Mutations in a nanobody against PurS

The binder covers a patch of strands, with a neighbouring helix and loops, on the phosphoribosylformylglycinamidine synthase subunit PurS from Actinomycetes. The strands offer nonpolar side chains and exposed backbone, the helix presents an acidic face, and one loop carries both positive and negative charge. All structures and outcomes here come from computation, and none is measured experimentally.

Target sequence: MPVPVAAAGKLLDVRCPSPGASTTTEEQHVARVVVEVMPKAEILDPQGQAITGALSRLGFAGVTDVRQGKRFELEVDGSVGDEELEKIAESLLANTVIEDWAIRRIDGDA

Starting nanobody (VHH): QVQLVESGGGLVQAEGSLRLSCLVSGDTSVIAPMGWYRQAPGKQREFVARITSSGRTEYADSVRGRFTISKDNSKKTLYLQMGSLQPEDTAVYYCRLGPFPEYWGQGTQVTVSS

Co-folded model of the target and the binder:
């Protein structure tokens, strides 16, 4: 029963220098994209299970489950839309038989 | 934060139909698959159906041909149309958005009587 610790839920990351009062514009000049890939919820994660067992043997009894994934950080220009990002994740970043992905664009707005 | 709220569960006779809804609220900027899982008392949670943001669907073998997953992006709602229901379909049904961050709804009870 893992509970991820969510900080602010936003990463205030650096955008290209764009002097101005507002961080939100009609156009995004630089887009930083995160693709997180995890085993599907119903799929056994043997590496995570092995780590959980090792942690128990090392005395970390409070850790009851571990699941392992991949994080990809992409920098894209404004021409790359959501459909293209999905194709990239589906075709190259994830094994769609056993993994799911989530795609987020990182920006500084609130 | 994303919140998922299931509705539409209830008591239904065998061979009947039911439609579950899952309303998505909060920050919906994440592009991720959504799905339905179910858990009968004393059993492990099992996969039922999944739909990707592009509309691809997957179904567990036990429900293929009887259940249909769909979504309405304008209403931010995920649906599960369940037909030809049998007593073994009795479970709490959960809506999921994931895999990361992973969100689960509170569940809605479906009970199929003989």

Residues are numbered sequentially along each chain, not by an antibody scheme. In the starting model, the binder's CDR1 loop lies along target D100 to I103. CDR2 forms salt bridges to target K40, E42, E90 and D100, while CDR3 reaches target E36, M38 and D100 to A102. Each trial mutates the template, meaning the best design so far.

Trial 1 is V30I+T52V+G98S, and predicted binding is stronger. In CDR1, V30 only grazes target A102, I103 and R104, whereas the longer isoleucine rests against A102 and R104. V52 in CDR2 comes lightly against target E90 and W101, where threonine had no lasting contact, and S98 in CDR3 brushes target A102 instead of W101. Binder I31 gains target W101, while binder R96 loses its packing against A41. Extra nonpolar contact plausibly helps, but no single mutation can be credited. All three enter the template.

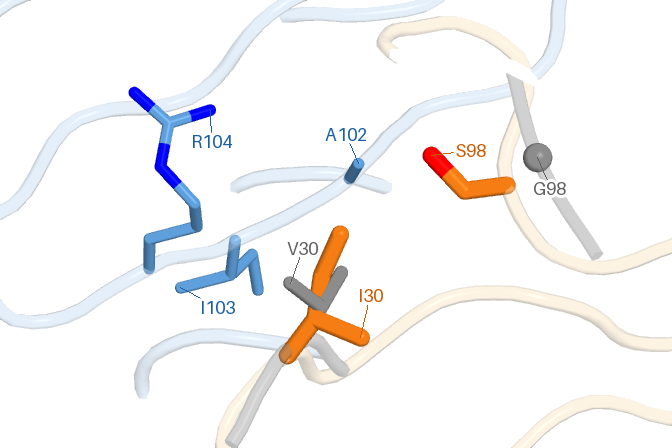
V30I and G98S beside target A102, I103 and R104, with old side chains gray, new ones orange and target residues blue. Dashes in these pictures mark polar contacts in a single prediction; some don't hold up in repeat predictions, and the text doesn't count them.

Trial 2, I31L+S53A, is predicted to be tolerated, with no clear change. Leucine in CDR1 keeps the contact with target D82 and the backbone hydrogen bond to I103, but leans on I103 in place of W101. In CDR2, serine's faint contact with target E86 becomes a hydrogen bond from the alanine backbone. These modest exchanges appear to leave the fit much as it was, and the template stays.

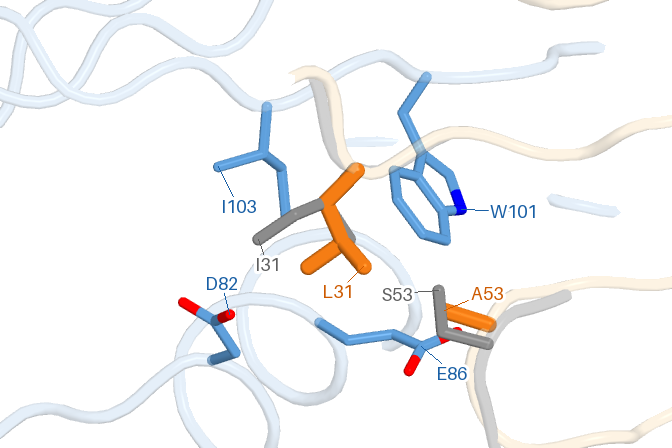
I31L and S53A with target D82, E86, W101 and I103.

In trial 3, I31L+M34I+S53A leaves predicted binding about the same. Binder L31 retains target D82 and the backbone bond to I103 but gives up W101, and A53 again bonds to target E86 through its backbone. Position 34 in CDR1 has no persistent target contact as either methionine or isoleucine. The binder shifts on the surface, and none of these mutations is kept.

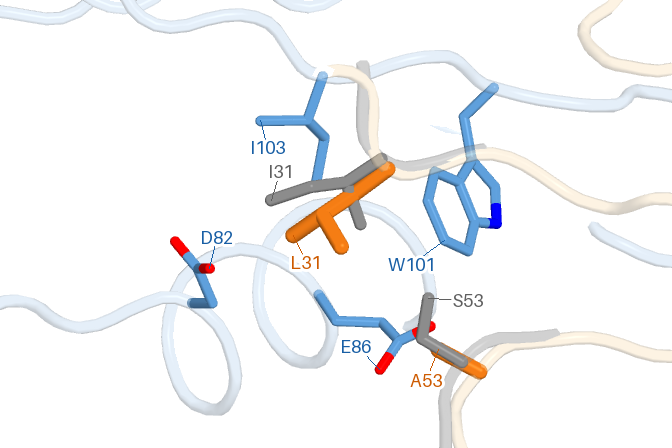
I31L and S53A near target D82, E86, W101 and I103.

Trial 4, S29D+E58R+R96W, gives a large predicted loss. The model cannot place this binder reliably, so only the old contacts offer clues. S29 in CDR1 skims target I103, E58 in CDR2 pairs with target K40, and R96 in CDR3 pairs with target D100. Arginine at 58 would face a like charge, and tryptophan at 96 would replace a salt bridge with a bulky neutral ring. Either could contribute.

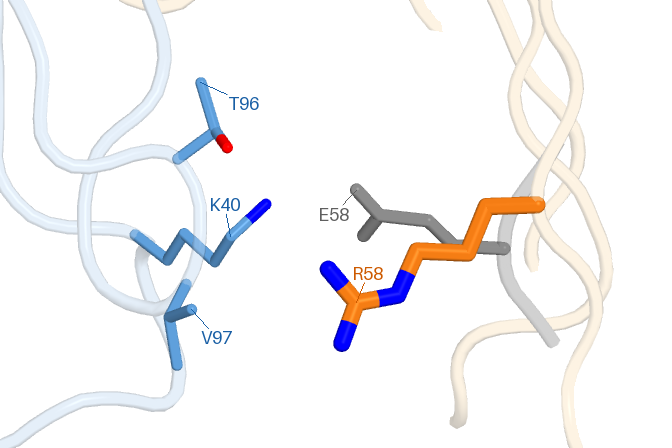
E58R with target K40, T96 and V97.

Trial 5, R50Y+S53R+F100Y, is predicted to weaken binding greatly. R50 in CDR2 bridges target E42 and D100, whereas tyrosine merely brushes K40, and the salt bridge from binder E58 to K40 also disappears. In CDR3, Y100 keeps target E36 but loses M38. Binder R53 gains a salt bridge to target D82, and both it and S54 hydrogen-bond to target E86. The new bonds to the helix apparently cannot make up for the broken charge network and reduced packing.

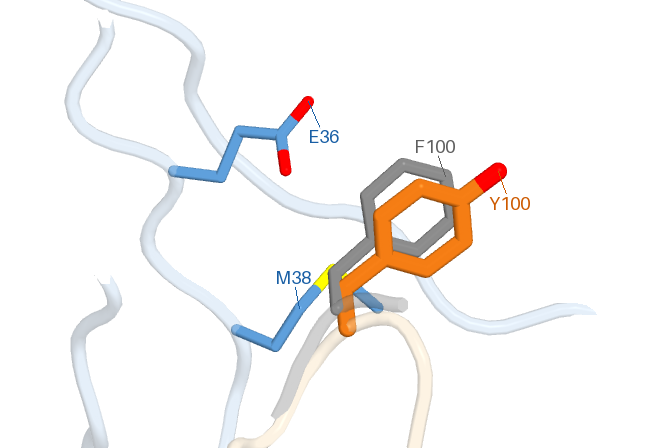
F100Y beside target E36 and M38.

Trial 6 is S53A alone, and predicted binding is essentially unchanged. A backbone hydrogen bond to target E86 replaces serine's light touch. Such a bond needs no hydroxyl, which may explain why alanine serves equally well in this template. Serine is retained.

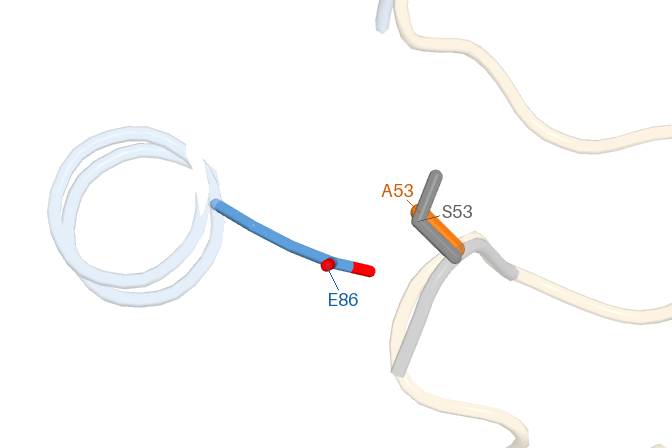
S53A beside target E86.

With I30G+P33L in trial 7, the design is much less likely to bind, by the model. Glycine gives up the packing against target A102 and R104, while leucine at 33 keeps target W101 and adds D100. Binder A32 and R50 lose their packing against target A102 and D100, respectively. New contacts form from binder E102 to target R67 and from binder W104 to target A41. Adding glycine and removing proline could both loosen CDR1, though their effects are not separated.

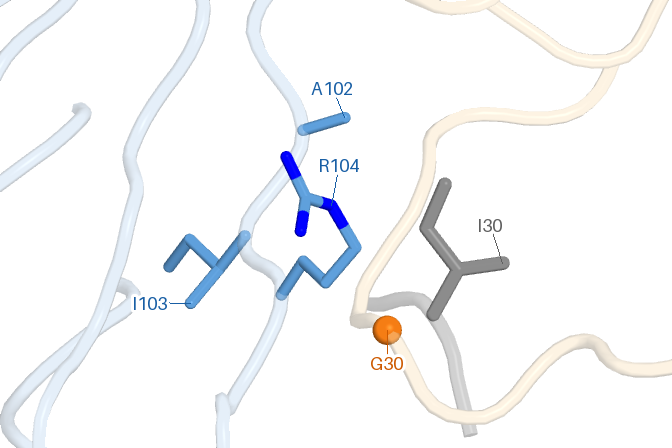
I30G with target A102, I103 and R104.

Trial 8, P99R, is predicted to weaken binding. This CDR3 proline lies against target M38, D100, W101 and A102, but arginine only grazes A102 and forms no salt bridge. Binder S98 and F100 move onto target D100, and V52 onto target E90, while I30 and R50 lose packing against target R104 and D100, respectively. A long, charged side chain seems a poor match for this largely nonpolar spot.

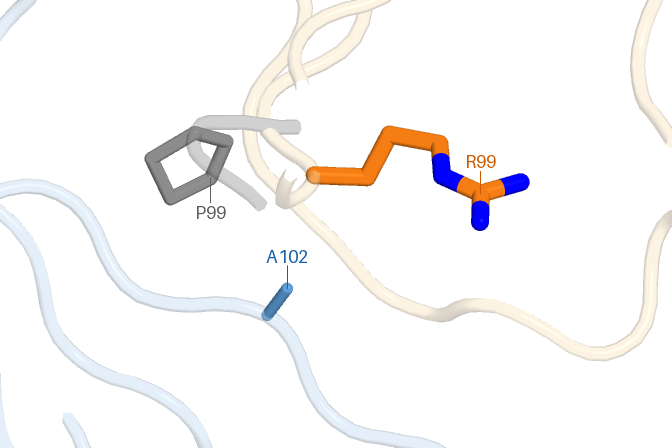
P99R near target A102, with the old binder overlaid on the new pose.

Trial 10 and trial 9 start from the same template. Trial 9, R50A+R56H+F100P, is predicted to be severely damaging, and no dependable bound arrangement emerges. Alanine cannot reproduce R50's salt bridges to target E42 and D100. Histidine, shorter and mostly neutral, is unlikely to preserve the bridge from R56 in CDR2 to target E90. Proline removes the aromatic ring that covers target E36 and M38. The loss cannot be divided among them.

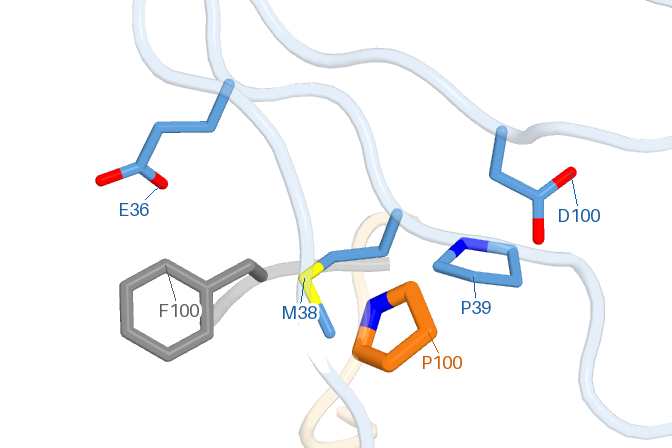
F100P with target E36, M38, P39 and D100.

Trial 10, P99A, brings a predicted gain. Alanine surrenders proline's broad contact and only brushes target A102, and binder R96 loses its salt bridge to target D100. However, the neighbouring binder F100 now also lies against target W101 and A102. Since arginine sheds the same proline contacts without benefit, the likely explanation is that a small residue at 99 lets the phenylalanine settle onto the strand. P99A joins the template.

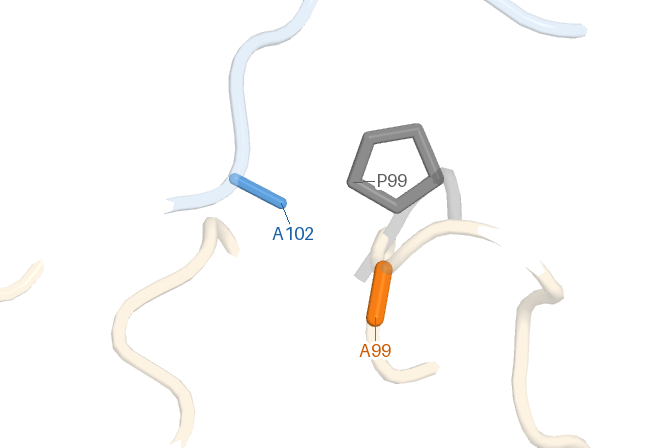
P99A near target A102, with the old binder overlaid on the new pose.

In trial 11, I31V+F100A, predicted binding is weaker. Valine keeps target W101 and the backbone bond to I103, but no longer presses against D82 or I103. Alanine at 100 holds target E36 and M38 while losing D100, W101 and A102. The binder repositions, bringing framework Y37 against target E42 and R96 back to target A41 and D100. Both shortened side chains cover less surface, which probably outweighs those recoveries.

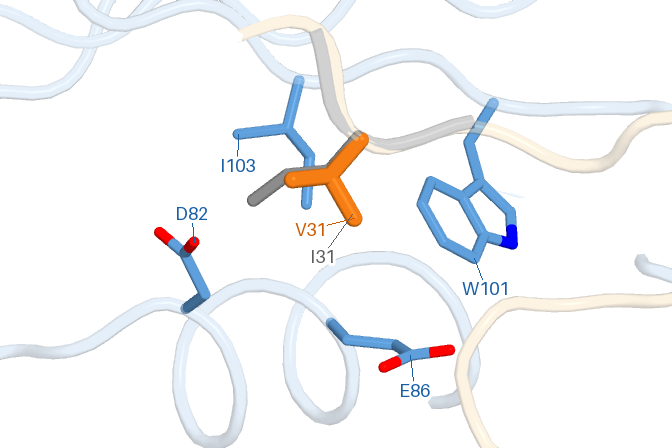
I31V with target D82, E86, W101 and I103.

Trial 12, R96N, produces a large predicted loss. In the template, this arginine has only marginal contact with target A41 and D100, and asparagine has no lasting contact, so the direct contacts do not explain the size of the effect. Elsewhere, framework Y37 and F47 lose their hold on target E42, and binder I31 leaves W101, while binder D27 and S29 engage target R104 and R105. The arginine may help orient the binder or supply favorable charge near an acidic surface.

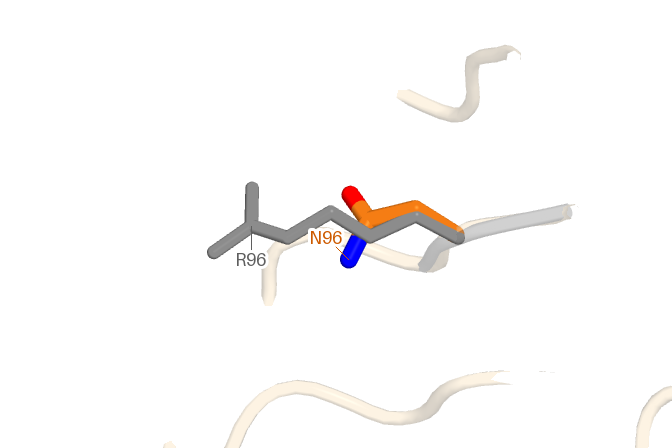
R96N, with the old binder overlaid on the new pose and no target residue near enough to draw.

Trial 13, I31L+M34I, is predicted to strengthen binding. Leucine keeps target D82, I103 and the backbone bond but loses W101, and position 34 still makes no sustained target contact. These contacts do not account for the gain, although a subtle change in how CDR1 is supported is possible. The same pair was neutral in trial 3, alongside S53A and with proline at 99, so its value seems to depend on context. Both mutations are carried forward.

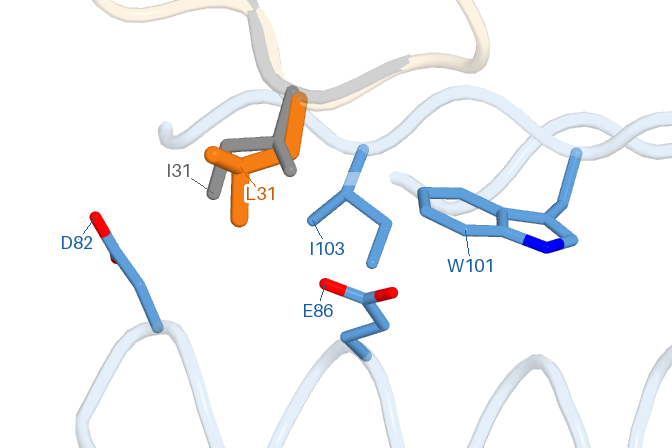
I31L with target D82, E86, W101 and I103.

For trial 14, A32R+P33K in CDR1, predicted binding is far weaker. Alanine's close fit against target A102 gives way to glancing contacts from arginine. Lysine keeps target W101 and forms a salt bridge to D100, but sits near the like charge of target K40. The binder shifts, gaining some packing on target E86, E90 and D100, while Y37 and F47 release target E42 and R50 no longer rests on K40. These long, positive side chains appear to displace the binder despite the new ion pair.

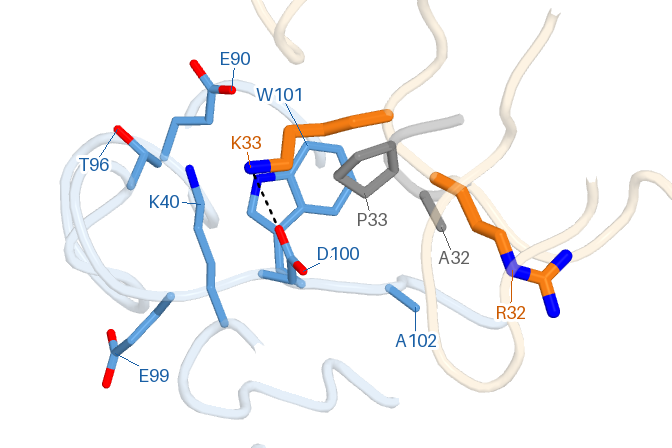
P33K and A32R with target K40, D100, W101, A102 and neighbouring residues.

Trial 15, L31D+S98D, is predicted to be highly damaging. Binder D31 preserves the backbone bond to target I103, but trades packing against D82 and I103 for W101 and the negatively charged E86. Binder D98 approaches target D100, which serine had only brushed. The binder moves, its E58 ends up near target E42 and D100, and its P33, Y37 and R50 lose contacts. Repulsion between acidic groups is the likely cause.

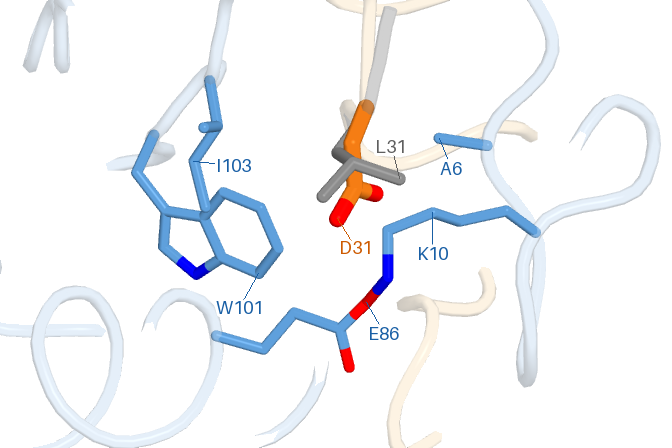
L31D with target residues including E86, W101 and I103, with the old binder overlaid on the new pose.

Trial 16, A32V+A99L, makes the design far less likely to bind, by the model, which finds no reliable placement for it. In the template, binder A32 sits against target A102, and A99 lightly touches the same residue. Enlarging both may crowd the strand, so added nonpolar bulk is not necessarily useful here.

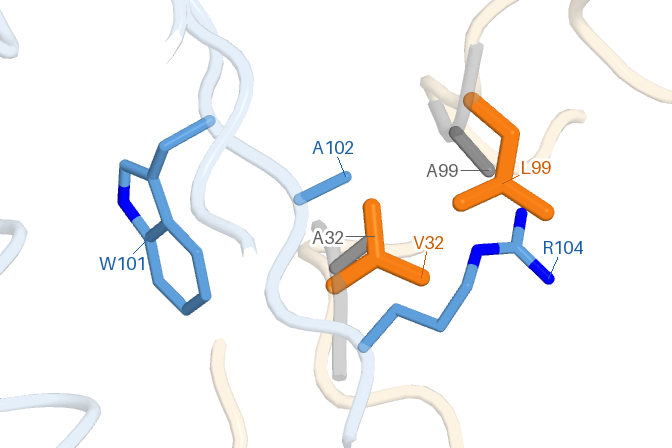
A32V and A99L with target W101, A102 and R104.

Trial 17, A32I+R50Y, is a large predicted loss, again without a trustworthy bound structure. Isoleucine would add branched bulk where alanine meets target A102, and tyrosine lacks the charge that pairs R50 with target E42 and D100. Both explanations agree with earlier trials, but neither mutation is isolated.

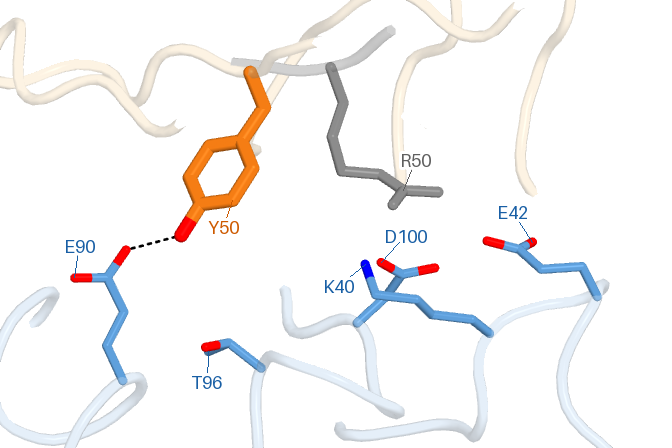
R50Y with target K40, E42, E90, T96 and D100.

Trial 18, D27H+A32V+S53Y, is predicted to weaken binding sharply. Position 27 in CDR1 has no stable target contact before or after, and V32 still meets target A102. Y53 adds packing against target D82 and E83 and keeps the backbone bond to E86, but loses serine's side-chain bond to it. The binder shifts, and its P33 comes away from target D100. Extra bulk at 32 or 53 may push the loops out of position.

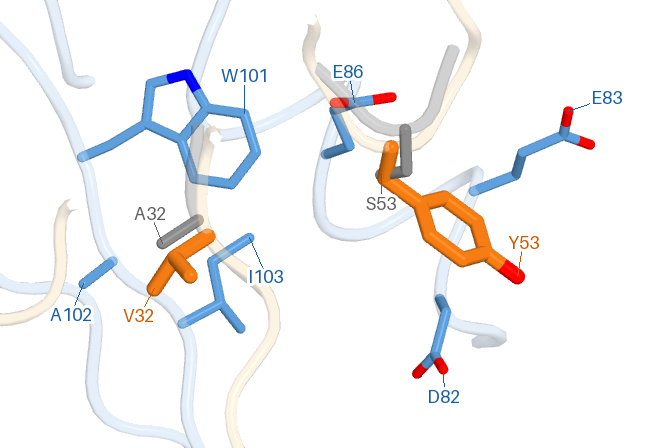
S53Y and A32V with target D82, E83, E86, W101, A102 and I103.

The best design is the template from trial 13, carrying V30I+I31L+M34I+T52V+G98S+P99A. Its predicted binding is far stronger than that of the starting nanobody, and its interface is modelled with confidence.

Final sequence: QVQLVESGGGLVQAEGSLRLSCLVSGDTSILAPIGWYRQAPGKQREFVARIVSSGRTEYADSVRGRFTISKDNSKKTLYLQMGSLQPEDTAVYYCRLSAFPEYWGQGTQVTVSS

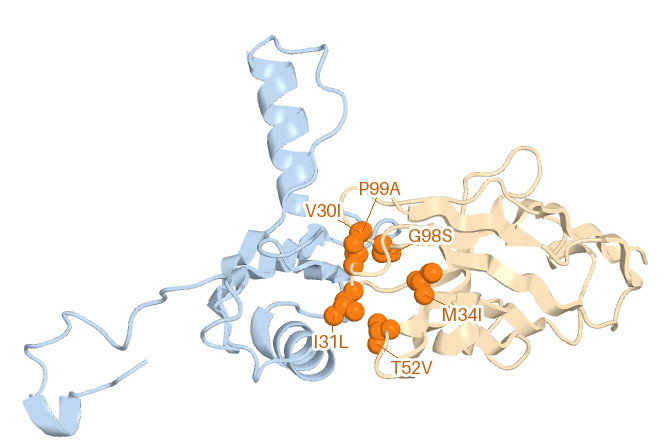
The whole final complex, with the target pale blue, the binder pale orange and the side chains that differ from the start as orange spheres.

The predictions favor a binder that fits closely along target W101 to R104. That means isoleucine at binder position 30, leucine or isoleucine at 31 with its backbone bonded to target I103, and compact A32, P33 and V52. In CDR3, they favor a small residue at 99 beside F100, whose ring can then spread over target E36, M38, W101 and A102.

Around this centre, they favor matched polar partners: binder R50 with target E42 and D100, R56 with target E90, E58 with target K40, and S53 and S54 with target E86, although alanine at 53 is tolerated in an earlier template. Framework Y37 and F47 hold target E42, and arginine is preferred to asparagine at 96 despite little direct contact. The predictions argue against bulk at 32 or 99, acidic residues at 31 and 98, and removal of the CDR2 salt bridges or the ring at 100. Only the findings at 53, 96 and 99 rest on single mutations, and the rest are inferred from combined mutations and modelled contacts.